# Side-chain replacements in a nanobody against a Bacillota glutaredoxin family protein

Target, a glutaredoxin family protein from Bacillota: MVQLKKVVVYSADYCGFCTKTKEWLTKQKVPFTVLDVTKPEIQDEFIKYNVQGIPLTLITDEKTGQTEQVIGYNLEKLAAALF

Starting nanobody (VHH): EVQLVESGGGLVQPGGSLRLSCAASGFTFSSYTMGWFRQAPGQEREFVALISSDGGDTDYSDSARGRFTISRDNAKNTVYLQMNSLKPEDTGVYFCAAAEAGVFFSPGFSGYWGQGTQVTVSS

Predicted starting complex, target first:
């Protein structure tokens, strides 16, 4: 069930909220890909989402293709989007 | 409109101390994460310290940890950086930064940044 979700986290190493988000996802045994926004090509992609900052977690339902965006460290919204 | 105004920079000898201030306006300060970045000539802006909206969480770069202390006074809409045991490599322009609670903006964005205050550590 939860394994049908693709999870991507836009992150930077200095970002404590990003670390907290990744730690929580790991504790929930949710696989995710980290995209480092300090790299220029990733930053160019990240800007297109027009959000204030990081972390930005994209959760795609692989059955429907629907993507949810969770902006910032927000466990309530993350849990709702995943489970 | 959002304004962040840094002050407290200056010239100091190695081993010295400075206290930077950042006065904020144009947003609900108590709902924002605050941070400090610095930039040496010819280098990218680098993270120094961050403090959560309620002041309960702080984080520091490896170079700042143990020497610098970030704090905030939500009644005065001000964030501070106490810098102790200063070294020549701490020289740079120090920028205040703001992001919504749970969010910290990346260094590549046109976001809420101050204009910076110069810190020079030289004998």
């Amino acid at each position: 069930m939860v394994q049908l979700k693709k999870v991507v986290v836009y992150s930077a190493d200095y970002c404590g909220f990003c670390t907290k988000t990744k730690e929580w996802l790991t504790k929930q045994k949710v696989p995710f890909t980290v995209l480092d926004v300090t790299k220029p090509e990733i930053q160019d992609e990240f800007i297109k989402y027009n959000v204030q900052g990081i972390p930005l977690t994209l959760i795609t339902d692989e059955k429907t293709g629907q993507t949810e965006q969770v902006i910032g460290y927000n466990l309530e919204k993350l849990a709702a989007a995943l489970f | 409109e959002v304004q962040l105004v840094e002050s407290g920079g200056g010239l100091v000898q190695p081993g010295g101390s400075l206290r930077l201030s950042c006065a904020a306006s144009g947003f609900t300060f108590s709902s924002y994460t605050m941070g400090w970045f610095r930039q040496a000539p010819g280098q990218e802006r680098e993270f120094v310290a961050l403090i959560s909206s309620d002041g309960g969480d702080t984080d520091y770069s490896d170079s700042a940890r143990g020497r610098f202390t970030i704090s905030r006074d939500n009644a005065k809409n001000t964030v501070y950086l106490q810098m102790n045991s200063l070294k020549p490599e701490d020289t740079g322009v120090y920028f205040c930064a703001a992001a919504e609670a749970g969010v910290f903006f990346s260094p590549g964005f046109s976001g809420y940044w101050g204009q910076g205050t110069q810190v020079t550590v030289s004998s």

Residues are numbered sequentially along each chain, not by an antibody scheme. All structures and effects on binding are computed, not measured.

The target site includes the Y14–F17 stretch and nearby K20, a loop from N50 to P55, and I71, G72 and Y73. V37 and the helix residues Q43, F46 and I47 complete it.

In the starting nanobody, CDR3 makes backbone hydrogen bonds from G102 to target Y73 and from F104 to target I54. F104 and framework F47 both rest against target Y14, while V103 contacts target Q52, G53 and I71. T33 in CDR1 meets target F17, and D57 in CDR2 forms a salt bridge with target K20. Each trial modifies the working design, the best variant so far, and is compared with it.

## Trial 1: D57Y, G102L and F104M

Combining D57Y in CDR2 with G102L and F104M in CDR3 ranks worse, so the start remains the working design. The original residues supply the salt bridge to target K20, the contact with Y14 and the backbone bonds to Y73 and I54. The variant cannot be placed reliably on the target, and no single replacement can be blamed.

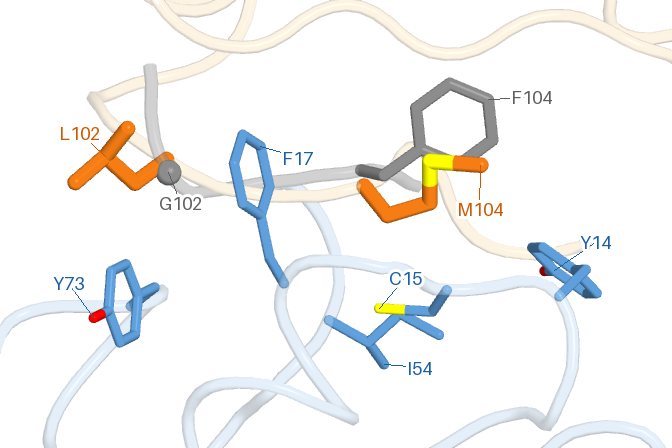
F104M and G102L, with old side chains in gray, new ones in orange and target Y14, C15, F17, I54 and Y73 in blue. The close-ups each come from a single predicted structure, whose polar contacts are dashed; the description keeps to bonds found in a majority of the models.

## Trial 2: S106V

S106V in CDR3 ranks about the same and is not kept. Serine only grazes a largely hydrophobic patch formed by target Y14, V37, F46, G53 and I54. Valine settles against I54, and binder L50 gains contact with target F17, but these additions bring no clear benefit.

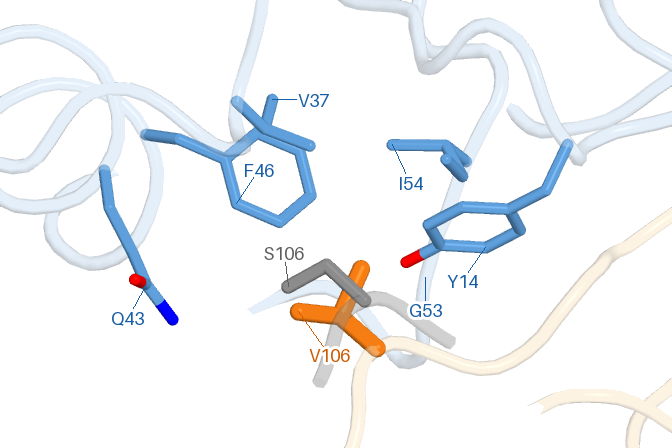
S106V beside target Y14, V37, F46, G53 and I54.

## Trial 3: D57I, G102R and S106L

With D57I, G102R and S106L, the nanobody is predicted to bind better, and all three enter the working design. I57 trades the salt bridge for packing against target F17, K20 and Y73. R102 keeps the backbone bond to target Y73 and lies against that residue and F17. L106 reaches target V37 and F46. Binder L50 and V103 also pick up target F17 and I54, respectively.

Covering more hydrophobic surface plausibly outweighs the lost charge pair, although this trial cannot show which replacements help.

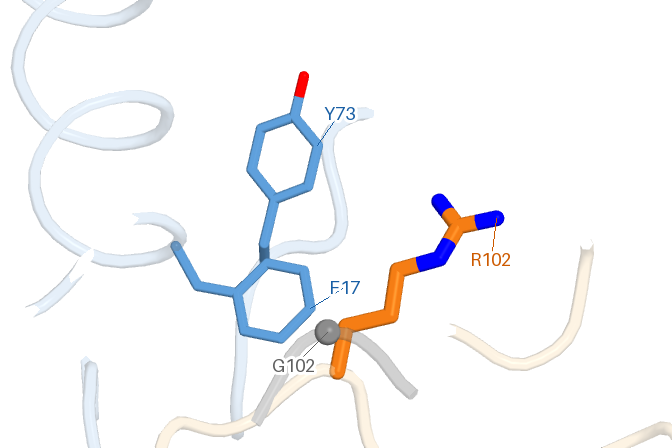
G102R beside target F17 and Y73.

## Trial 4: L50Y

L50Y in CDR2 ranks far worse, and leucine stays. L50 sits against target F17, whereas the tyrosine variant has no dependable modelled arrangement. A larger, rigid ring may not fit beside F17.

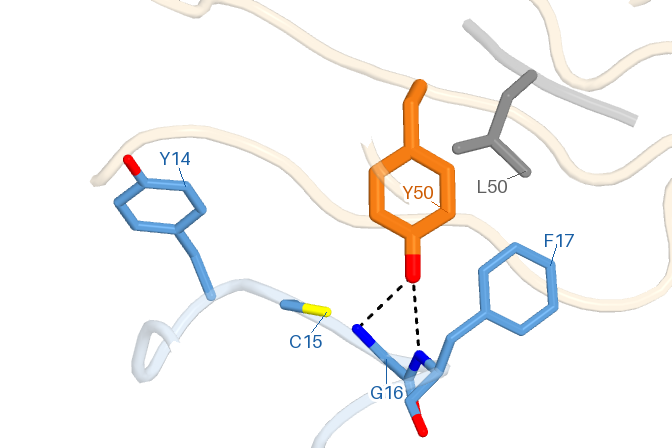
L50Y beside target Y14, C15, G16 and F17.

## Trial 5: F104E

F104E is predicted to destabilize the complex greatly and is dropped. The CDR3 phenylalanine covers target Y14 and C15 while its backbone bonds to I54. The variant's contacts are too uncertain to describe, but putting a charged carboxylate against this largely nonpolar surface is likely to be costly.

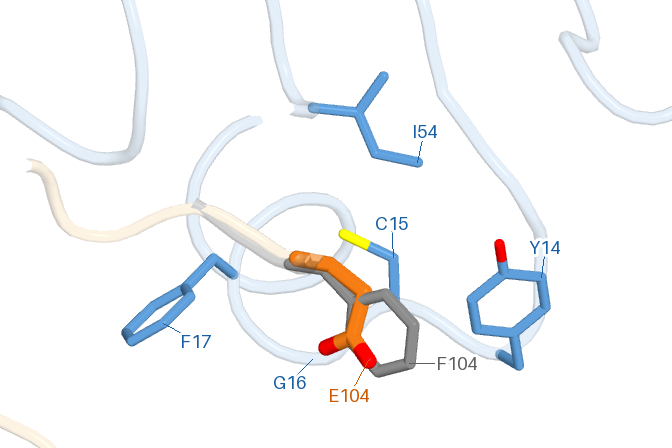
F104E with target Y14, C15, F17 and I54.

## Trial 6: F105P

The CDR3 replacement F105P ranks better and is carried forward. Neither phenylalanine nor proline does more than brush target Q52. Next door, however, binder L106 gains a backbone hydrogen bond to target Q52 and contact with G53, while binder V103 loses target I54. Proline restricts the backbone, so it may hold the loop in a shape that favors the new bond.

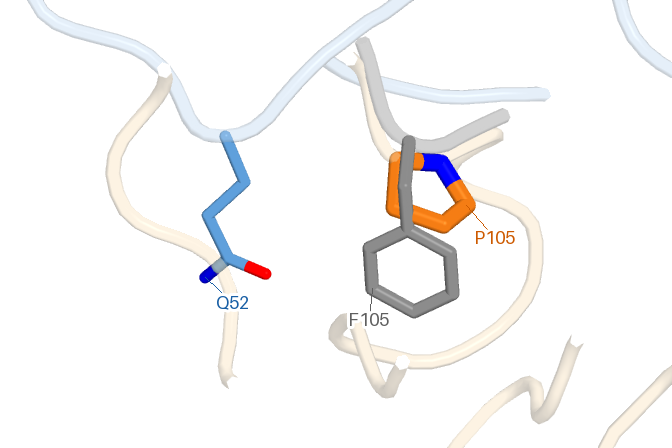
F105P near target Q52.

## Trial 7: D59Y, R102Y and V103F

Together, D59Y, R102Y and V103F are predicted to bind worse, and none is retained. In CDR2, Y59 preserves a hydrogen bond to the backbone of target G16 and adds packing with G16 and K20. Y102 holds on to target Y73 but gives up F17. F103 leaves target Q52 and picks up V51 and G72.

Binder L106 also loses its backbone bond to target Q52. The added bulk may displace CDR3, though the individual effects cannot be separated.

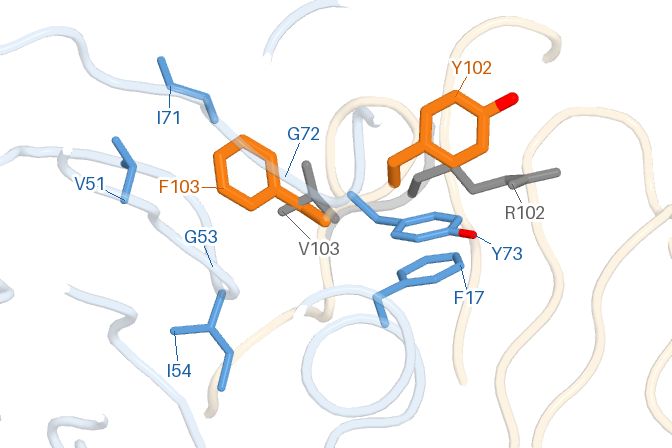
V103F and R102Y with target F17, V51, G53, I71, G72 and Y73.

## Trial 8: L106V

L106V ranks far worse, so the working design keeps leucine. L106 contacts target F46, G53 and I54 and bonds to the Q52 backbone. Valine retains F46 and I54 but loses both G53 and the hydrogen bond. Being shorter and branched close to the backbone, it may be unable to fill the patch while keeping the loop in place, which also fits its lack of advantage over serine in trial 2.

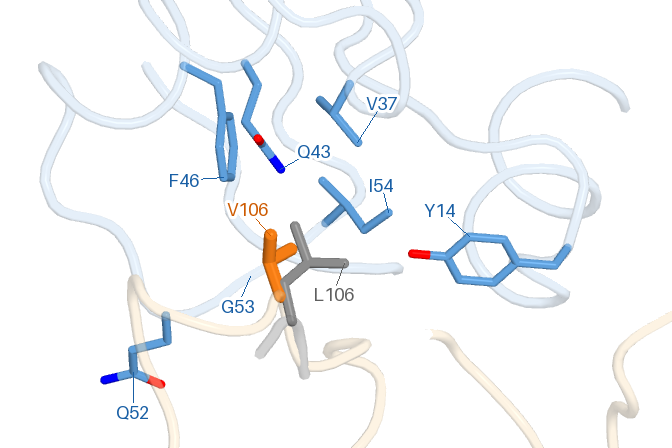
L106V among target V37, F46, Q52, G53 and I54.

## Trial 9: V103I

Predicted binding is essentially unchanged by V103I, and valine remains. Both side chains lie against target Q52, G53 and I71. Isoleucine shares valine's branching at the β carbon, and its extra carbon appears to be tolerated without finding a new partner.

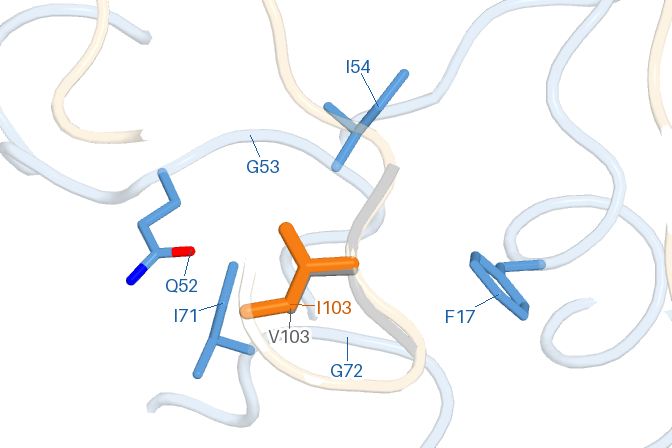
V103I beside target Q52, G53 and I71.

## Trial 10: G111S

G111S in CDR3 ranks level with the working design and is not adopted. Glycine has only marginal contact with target Q52, whereas serine rests against it and hydrogen-bonds to its backbone. Meanwhile, Q52 loses its backbone bond with binder L106 and its contact with binder F109, so the gains and losses may cancel.

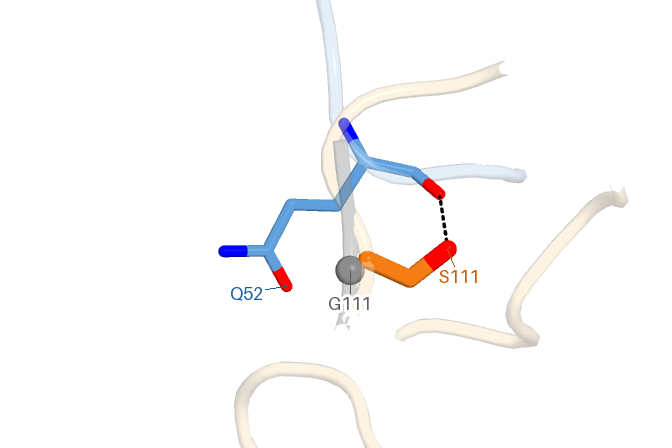
G111S near target Q52.

## Trial 11: F109G

F109G is predicted to stabilize the complex greatly and joins the working design. The CDR3 phenylalanine lies against target F46, I47 and Q52, while glycine only skims V51 and Q52. With the ring gone, binder S110 forms hydrogen bonds to the backbone of target N50 and V51, and binder L106 exchanges target G53 for V37.

A likely reading is that removing bulk, or adding glycine's flexibility, lets CDR3 pair more closely with the target loop. A side chain can make extensive contact and still obstruct a better arrangement.

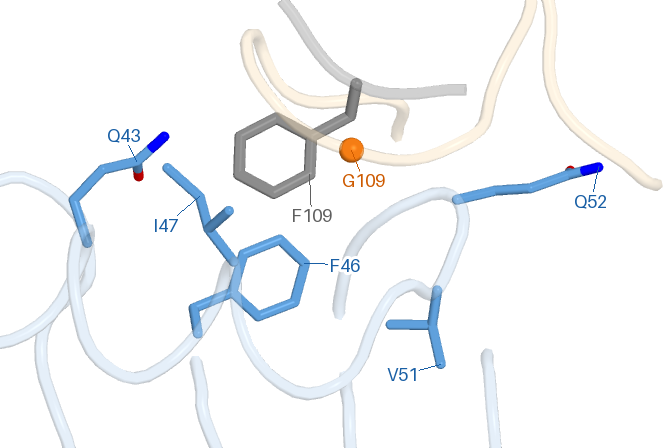
F109G with target F46, I47, V51 and Q52.

## Trial 12: V103L

The V103L variant is predicted to bind far worse and is set aside. Leucine keeps target G53 and I71 and adds I54 and G72, but leaves Q52. Target Q52 also loses its contact with binder A99 and its backbone bond with binder L106. Since isoleucine is tolerated and has the same size, the trouble is probably shape: branching farther from the backbone may push CDR3 away from Q52.

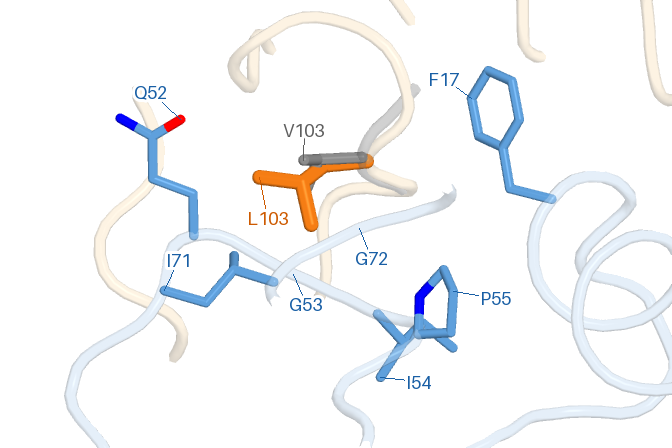
V103L among target Q52, G53, I54, I71 and G72.

## Trial 13: R102G

R102G ranks better, returning the starting glycine to the working design. Arginine's packing against target F17 and Y73 disappears, while the backbone bond to Y73 persists. Confining a long, charged side chain may cost more than that packing returns. The result also suggests that the gain in trial 3 comes from one or both of the other replacements.

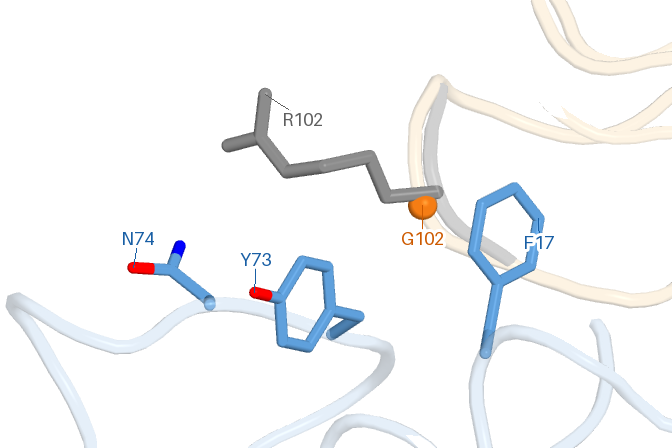
R102G beside target F17, Y73 and N74.

## Trial 14: G111L

A large predicted destabilization follows G111L, so glycine stays. Leucine makes no more than glycine's glancing contact with target Q52, yet the interface shifts elsewhere. Binder F47, A99 and L106 lose target Y14, Q52 and V37, respectively, while L50 gains target F17 and L106 gains target G53. As the smaller serine is tolerated in trial 10, bulk here may disturb how the nanobody seats.

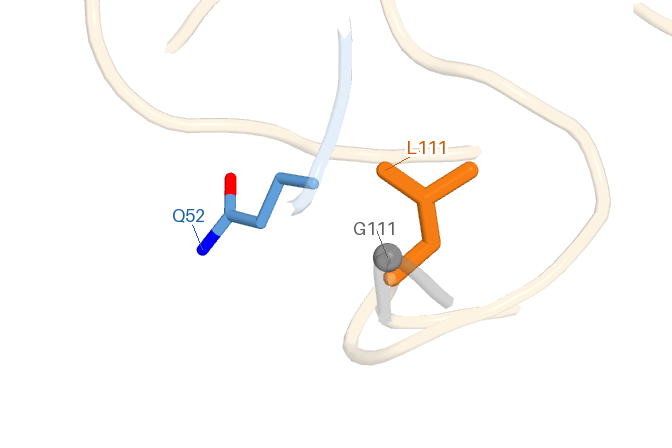
G111L near target Q52.

## Trial 15: S52I, V103M and L106M

The combination of S52I, V103M and L106M ranks far worse and is discarded. Binder I52 in CDR2 contacts target F17 as serine does, and M103 keeps valine's partners. M106 retains target V37 but loses F46, I54 and the backbone bond to Q52. Binder I57 also parts from target F17 and K20, and D59 from target C15, although S110 gains contact with target N50.

The losses at position 106 are a plausible contributor, but that replacement is not tested alone.

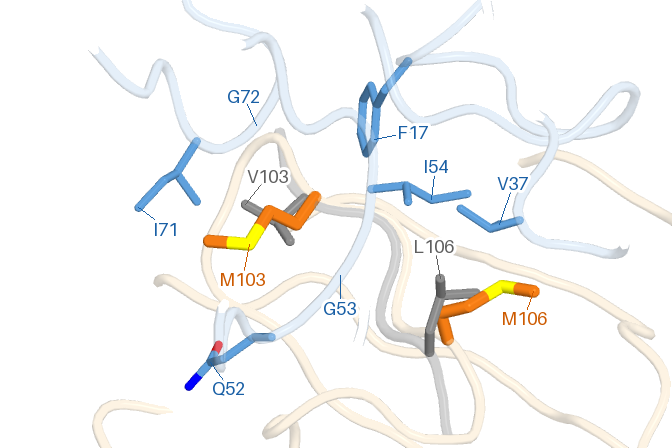
L106M and V103M with target V37, Q52, G53, I54 and I71.

## Trial 16: F104W

With F104W, predicted binding is far worse, and phenylalanine is kept. Both rings contact target Y14, C15 and I54, and the backbone bond to I54 survives, so the contacts do not explain the result. The larger indole may fit only with strain.

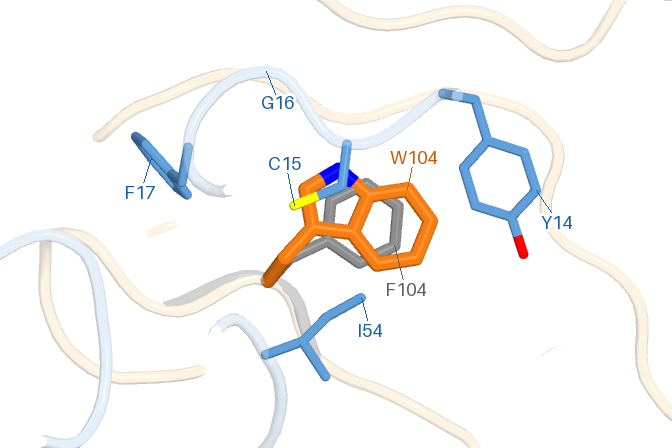
F104W with target Y14, C15, F17 and I54.

## Trial 17: P105T

P105T ranks far worse, leaving proline in place. Proline is only loosely in touch with target Q52 and G53, and threonine with Q52 alone, but binder L106 loses its backbone bond to Q52. This is the bond that appears with proline in trial 6, which supports the idea that position 105 acts through loop shape.

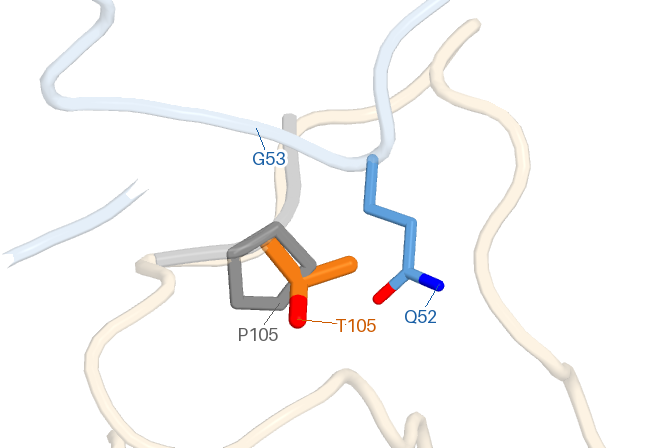
P105T near target Q52 and G53.

## Trial 18: G102F

G102F is predicted to destabilize the complex and is not carried forward. Phenylalanine keeps the backbone bond to target Y73 and adds packing against F17 and Y73, and binder L50 gains contact with target F17 too. As with arginine, the extra contact does not improve on glycine. The position may favor a backbone geometry or close approach that is easier without a side chain.

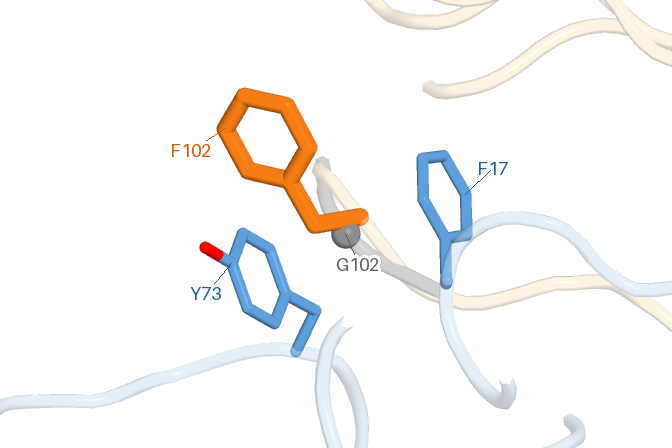
G102F beside target F17 and Y73.

## The design with D57I, F105P, S106L and F109G

The best design overall is the working design from trial 13. It carries D57I, F105P, S106L and F109G, ranks far better than the start, and has a confidently predicted interface.

Final sequence: EVQLVESGGGLVQPGGSLRLSCAASGFTFSSYTMGWFRQAPGQEREFVALISSDGGITDYSDSARGRFTISRDNAKNTVYLQMNSLKPEDTGVYFCAAAEAGVFPLPGGSGYWGQGTQVTVSS

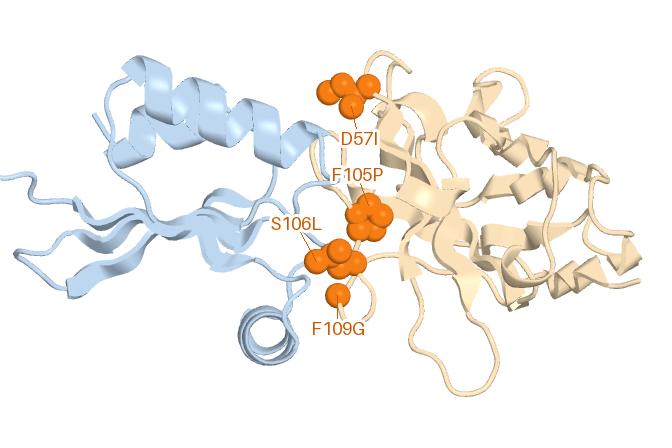
The whole final complex, with the target in pale blue, the nanobody in pale orange and side chains that differ from the start as orange spheres.

## What this target wants from a binder

The predictions favor a CDR3 that pairs backbone to backbone with the target: binder G102 with target Y73, F104 with I54, L106 with Q52, and S110 with V51. Closely fitted hydrophobic side chains accompany these bonds. Position 103 suits valine or isoleucine against target Q52, G53 and I71. Position 104 suits phenylalanine against target Y14, C15 and I54, and position 106 suits leucine against target V37, F46 and I54.

Around them, the favored residues seem to serve the loop's shape: glycine at 102 and 109, proline at 105, and a small residue at 111. Outside CDR3, binder F47, S52, I57 and D59 cover the target's Y14–F17 stretch and K20. Isoleucine at 57 is compatible with better predicted binding, though its own contribution is not isolated.

The predictions argue against tyrosine at binder position 50, leucine at 103, glutamate or tryptophan at 104, threonine or phenylalanine at 105, valine at 106, and bulky residues at 102, 109 or 111. They favor preserving the backbone pairing with the target loop around Q52 over simply adding side-chain contact.